# A nanobody against an Aha1-like domain from Flavobacteriales

The starting design was a nanobody (VHH) of 115 residues, set against the helices and loops of a Flavobacteriales target, the Activator of Hsp90 ATPase homologue 1/2-like C-terminal domain-containing protein. All structures and effects described here came from comparing computer predictions of the interface, and none was measured.

Target sequence: MHEIVLVQQRVNAPAEKVWKAITDKAQMKEWYFDIPDFDLEVHHEFNFYESGEERKFHHHGEILEIIPNEKLKHTWSYPEFSKEKSIVKWKLQENEGGTLVTLTHKGLENFDHLGKDFQKGNFIQGWNEIIGKSLKNFVEN

Starting nanobody: QLQLVESGGGLVQAGGSMRLSCAASRNLPIRSMGWHRQAPGKQRELVARIFLFPIFYADSVKGRFTISRDNTKNTVYLQMNSLKVEDTAVYYCAARLMSPDDDYWGQGTQVTVSS

Numbering runs sequentially along each chain and follows no antibody scheme.

In the binder's CDR2, F53 lay among target F33, W76, F123, G126, W127 and I130, while P54 rested on target F57, Y78, D117 and F118. Binder F56 lay against target K56, and binder R49 formed a salt bridge with target E54. CDR1 ran along the helical stretch from target E129 to N137. Framework R69 reached target Q125 and E129, and M98 of CDR3 touched target S134.

Each mutant was compared with the template, meaning the best design up to that point.

## CDR2 and the target's aromatic residues

The mutation F53->D replaced the binder ring that lay among target F33, W76, F123 and W127. It was predicted to weaken binding. The mutant could not be placed reliably on the target, plausibly because a carboxylate is costly to bury among nonpolar side chains.

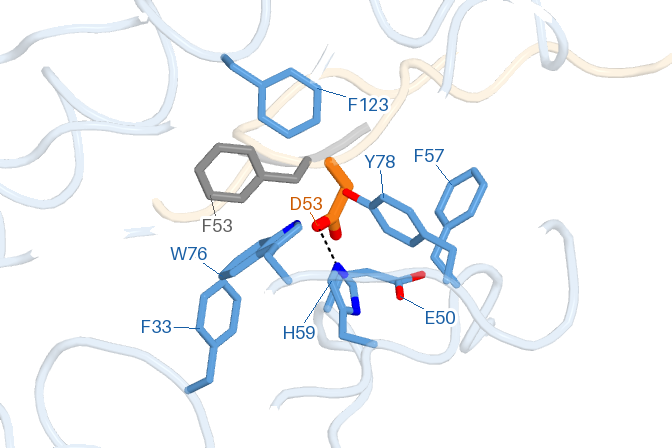
Binder F53->D beside target F33, W76 and F123, with the old side chain in gray, the new one in orange and target residues in blue. Each close-up shows one of several predicted models, with close polar atoms joined by dashes; the discussion ignores those that don't recur across predictions.

P54->N altered the neighbouring proline, which rested on target F57, Y78, D117 and F118. The modelled interface improved, and this mutant became the template. N54 stayed against target F57 and hydrogen-bonded to the backbone of target D117, while binder I55 lost its backbone bond to that residue. Binder F51 gained contact with target S51 and F57, and binder L52 with target F33, so the benefit may have come from a resettling of the loop.

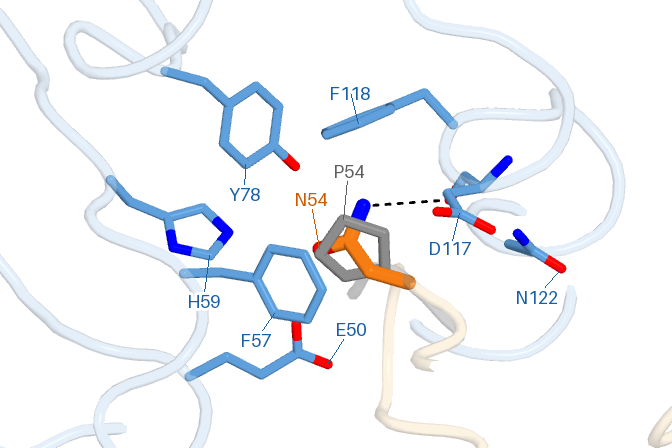
Binder P54->N with target F57, Y78, D117 and F118.

R49->H and F51->K were made together. In this template binder R49 had no stable partner, whereas F51 lay against target E50, S51 and F57. The pair was predicted to be damaging. H49 also lacked a partner, and K51 only grazed target E50 and E54. Loss of the ring's packing seemed the likelier cause, although the mutations were not tested separately.

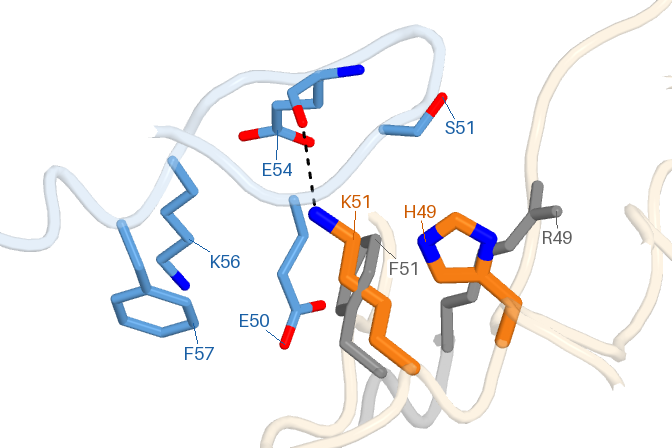
Binder R49->H and F51->K with target E50, S51, E54 and F57.

F53->N put a neutral amide in place of the ring, which filled the target's aromatic pocket and now also touched target E50. The modelled interface deteriorated sharply, and no dependable binding geometry emerged. Since asparagine is uncharged, the missing nonpolar bulk offered an explanation that covered aspartate too.

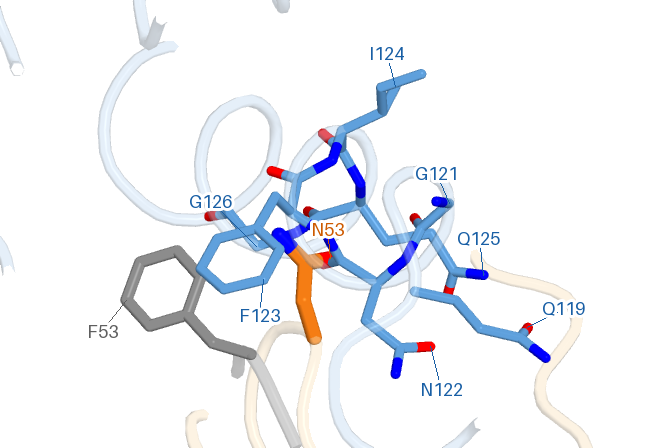
Binder F53->N, laid onto the template's pose, with target N122, F123 and G126.

Another mutant combined L52->N with N54->Y. Binder L52 had touched target F33, E50, E129 and I130, and binder N54 had engaged target F57 and D117. Together the mutations were predicted to weaken binding greatly, and the nanobody's position became uncertain. Lost hydrophobic contact at 52, crowding at 54, or both could have been responsible.

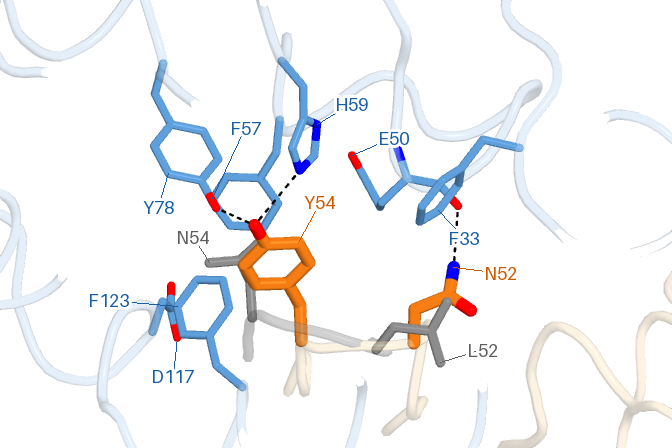
Binder L52->N and N54->Y with target F33, E50, F57 and Y78.

## The target loop from E50 to F57

F51->Y and F56->D changed two binder rings, the first lying on target E50, S51 and F57 and the second by now only brushing target K56. The combination was predicted to be advantageous and was carried forward. Y51 preserved the ring's packing and added a hydrogen bond to target E54. D56 settled against target K56 and F57, forming a salt bridge with the lysine. Both supplied polar partners for a charged loop, a plausible source of the gain, but neither could be credited alone.

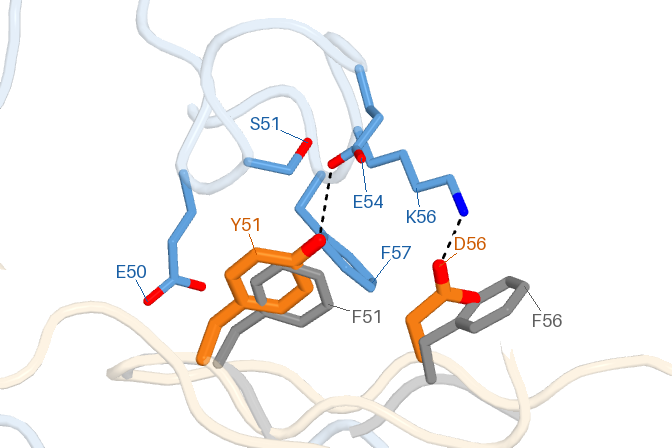
Binder F51->Y and F56->D with target E50, S51, E54, K56 and F57.

## The pocket around target W76 and F123

In the new template, binder F53 still contacted target F33, E50, W76, F123, G126, W127 and I130. F53->E was predicted to be severely damaging, and it yielded no trustworthy placement. Glutamate reaches farther than aspartate, but it would likewise bring negative charge into a largely nonpolar site beside target E50.

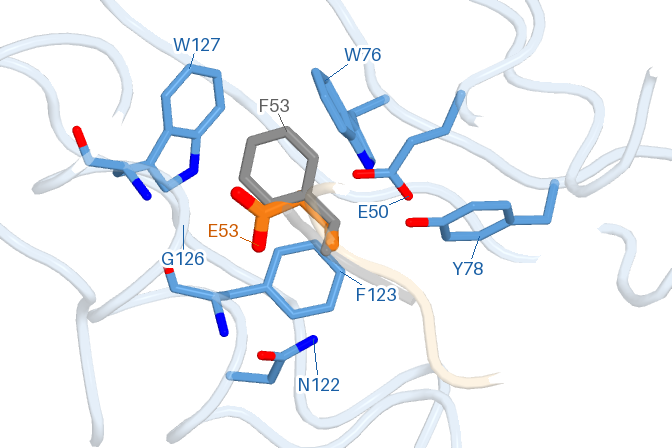
Binder F53->E, laid onto the template's pose, with target E50, W76, F123 and W127.

F53->N was then repeated, removing the same ring from the pocket with binder Y51 and D56 now present. Once more the modelled interface deteriorated greatly, leaving the arrangement of the complex unresolved. The added polar contacts apparently could not make up for the ring.

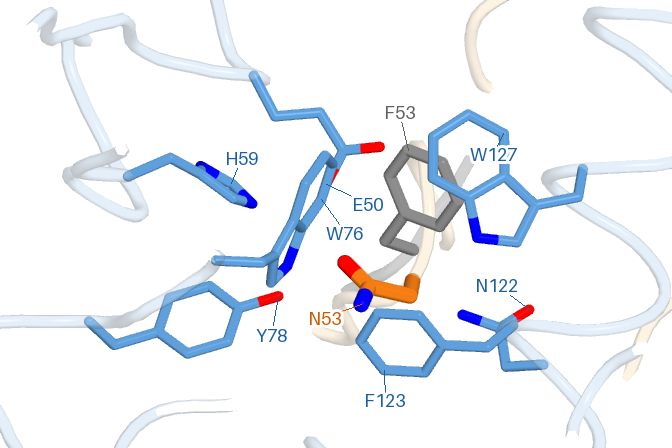
Binder F53->N, laid onto the template's pose, with target H59, W76, Y78 and F123.

F53->H was paired with D56->S, changing both the pocket residue and the binder's salt-bridge partner for target K56. A large loss of binding was predicted, with no reliable structure to inspect. Histidine is aromatic but smaller and more polar than phenylalanine, and serine lacks aspartate's charge, so either mutation might have contributed.

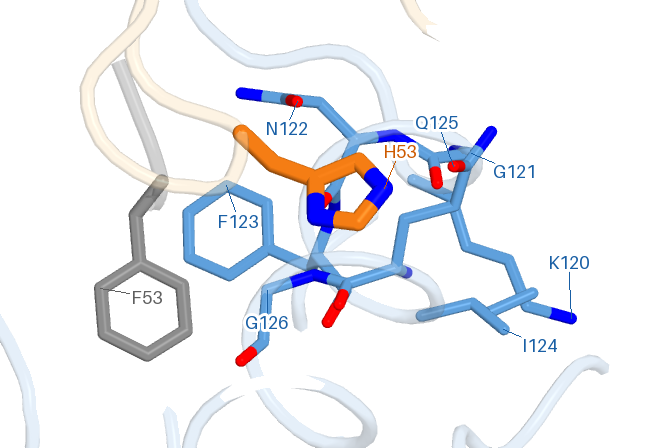
Binder F53->H, laid onto the template's pose, with target N122, F123 and G126.

F53->Y added just a hydroxyl to the ring that lay against target W76, F123 and W127. This was predicted to be highly damaging, and the mutant had no convincing fit on the target. The pocket probably offered neither room nor a suitable partner for the hydroxyl. Every replacement tried there had been more polar than phenylalanine, consistent with a need for a nonpolar side chain of the proper shape.

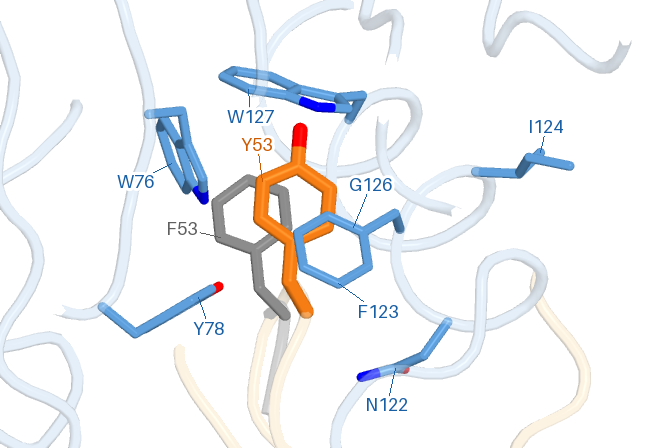
Binder F53->Y, laid onto the template's pose, with target W76, Y78, F123 and W127.

## The edge near target D117

Y57->K replaced a binder tyrosine that made only glancing contact with target D117. It was predicted to strengthen binding, and the mutant became the template. K57 itself held no lasting contact. Elsewhere, binder I55 came to rest on target D117, and target E129 gained a salt bridge with binder R69 and contact with binder N71. The benefit may have been indirect, since nothing at position 57 explained it.

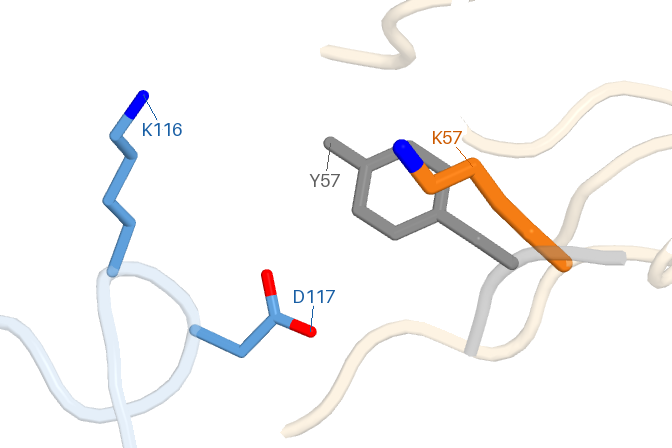
Binder Y57->K with target K116 and D117.

## CDR1 and the helix at target K133

P29->G was combined with F53->Y. Binder P29 had rested on target K133 and S134, and binder F53 had occupied the aromatic pocket. The modelled interface deteriorated severely, and the nanobody could not be positioned with confidence. Tyrosine alone had done comparable harm in the previous template, so the result said little about glycine at 29.

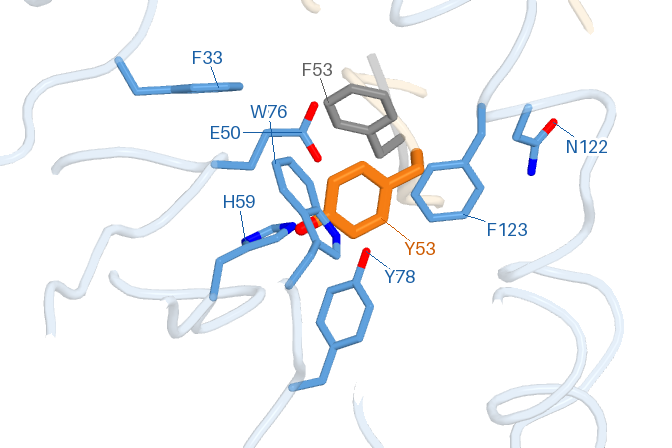
Binder F53->Y, laid onto the template's pose, with target F33, W76, Y78 and F123.

N27->P exchanged the binder amide that hydrogen-bonded to target K133 for proline. Weaker binding was predicted. P27 scarcely reached the lysine, and the framework lost contacts too, including the salt bridge from binder R69 to target E129. Proline's side chain cannot accept a hydrogen bond, and its constrained backbone may also have shifted CDR1.

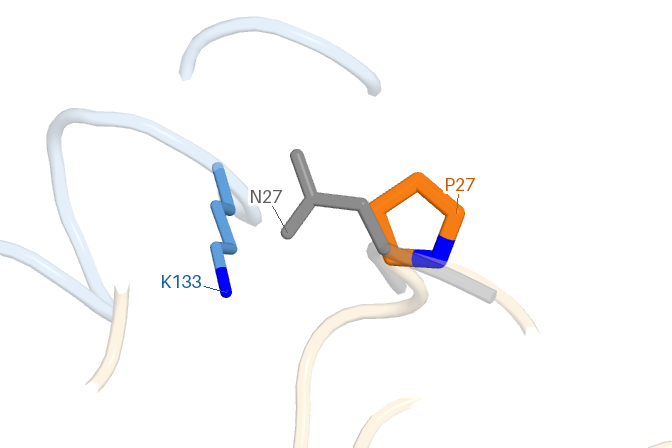
Binder N27->P with target K133.

## The patch at target F57, Y78 and F118

N54->P restored the starting residue at a position where asparagine now hydrogen-bonded to target E50 and touched target F57. The reversion was predicted to be very damaging and gave no credible complex. Proline had been accommodated in the starting design, so its cost seemed to depend on context. The altered loop may have needed a backbone shape or hydrogen bond that proline could not supply.

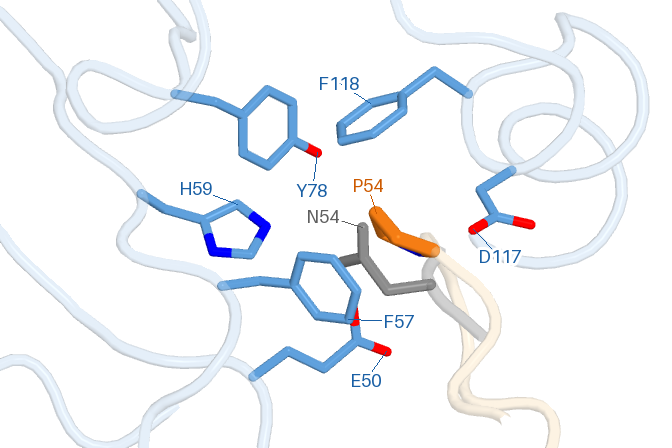
Binder N54->P with target E50, F57, Y78 and F118.

N54->L and K57->Y came together, replacing the same asparagine beside target E50 and F57 and a binder lysine that had no stable partner. The modelled interface improved, and both were kept in the template. L54 nestled against target F57, Y78, F118 and F123, while Y57 again only skimmed target D117. Binder I50 and the backbone of F53 gained contacts with target N122, although the salt bridge from binder R69 to target E129 was lost. Leucine's fit to the aromatic patch was the likeliest explanation, but no mutant isolated it.

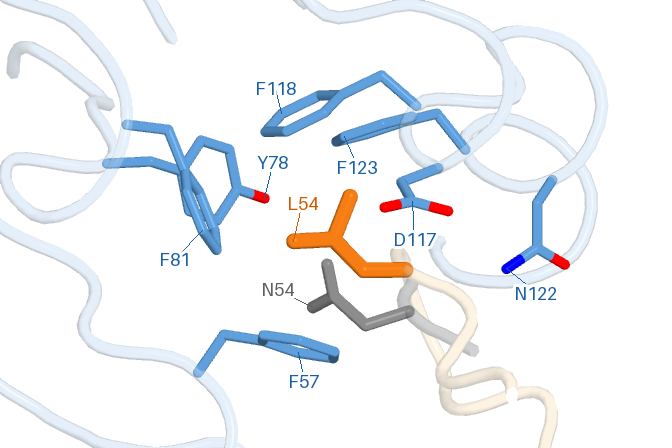
Binder N54->L with target F57, Y78, F118 and F123.

L54->F enlarged the side chain lying on target F57, Y78, F118 and F123. It was predicted to weaken binding. The ring kept most of those neighbours but exchanged target F123 for D117, and target N122 lost its packing with binder I50 and its backbone hydrogen bond to binder R69. A bulkier, more rigid side chain probably sat less well and nudged its surroundings.

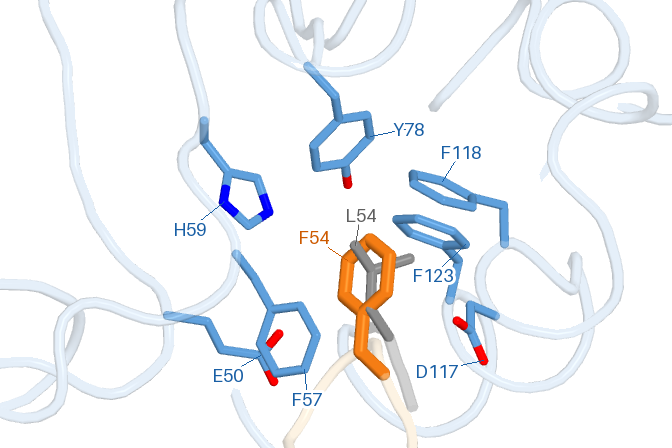
Binder L54->F with target F57, Y78, D117, F118 and F123.

## CDR1 beside target E129 and K133

N27->G and L28->F changed adjacent binder residues. N27 had lain against target K133 and hydrogen-bonded to it, whereas L28 had only light contact with target E129 and K133. The modelled interface deteriorated. G27 made little contact with the lysine, and F28 merely grazed target E129. As with proline at 27, the missing hydrogen bond was a reasonable explanation, though an effect of F28 could not be excluded.

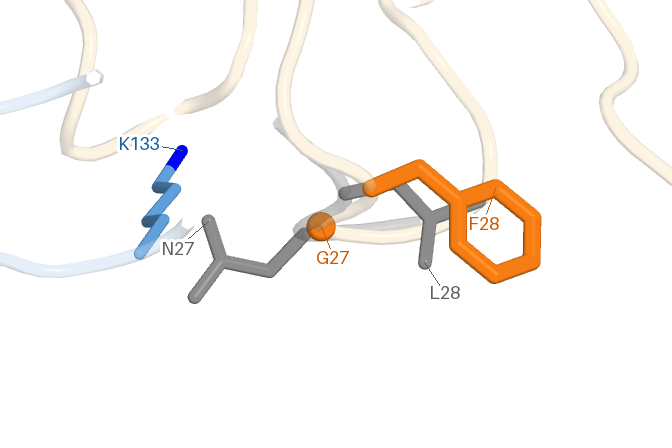
Binder N27->G and L28->F with target K133.

## The interface as a whole

The best design of the series was the mutant produced by N54->L with K57->Y. It differed from the start by F51->Y, P54->L and F56->D, position 57 having returned to tyrosine. Its interface was modelled with confidence and was predicted to be far better than that of the starting design.

Final nanobody: QLQLVESGGGLVQAGGSMRLSCAASRNLPIRSMGWHRQAPGKQRELVARIYLFLIDYADSVKGRFTISRDNTKNTVYLQMNSLKVEDTAVYYCAARLMSPDDDYWGQGTQVTVSS

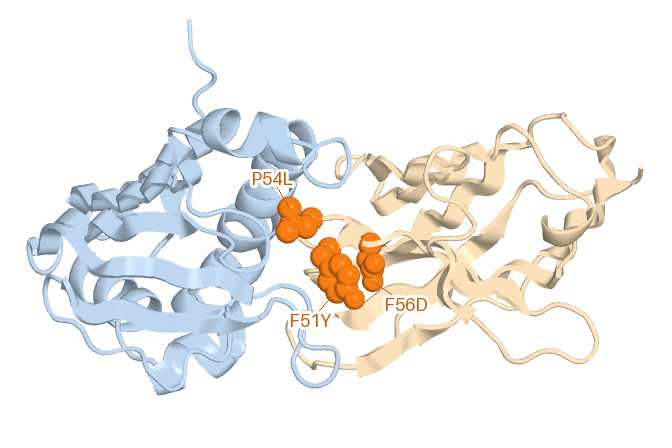
The whole final complex, with the target in pale blue, the binder in pale orange and the side chains that differ from the start as orange spheres.

The predictions favored a binder whose CDR2 presented a nonpolar core to the target. At its centre, binder F53 filled the pocket lined by target F33, W76, F123, W127 and I130. Leucines flanked it, L52 against target F33 and I130, and L54 against target F57, Y78, F118 and F123.

Around that core, the predictions favored polar groups matched to the target's charges. Binder Y51 offered both a ring for packing and a hydroxyl for target E54, and binder D56 paired with target K133's fellow lysine, K56, although these two mutations were introduced only together. Target K133 was best served by the amide of binder N27. Framework R69, N71 and N74 added hydrogen bonds along the target's helical face, but they were never varied.

The main thing to avoid, by these predictions, was a polar or charged side chain at binder position 53, even one as similar as tyrosine. Proline at 27 or 54 and phenylalanine in place of L54 were also disfavored. Lysine at 51, asparagine at 52, tyrosine at 54 and glycine at 27 appeared only in damaging double mutants, so the case against each was less certain.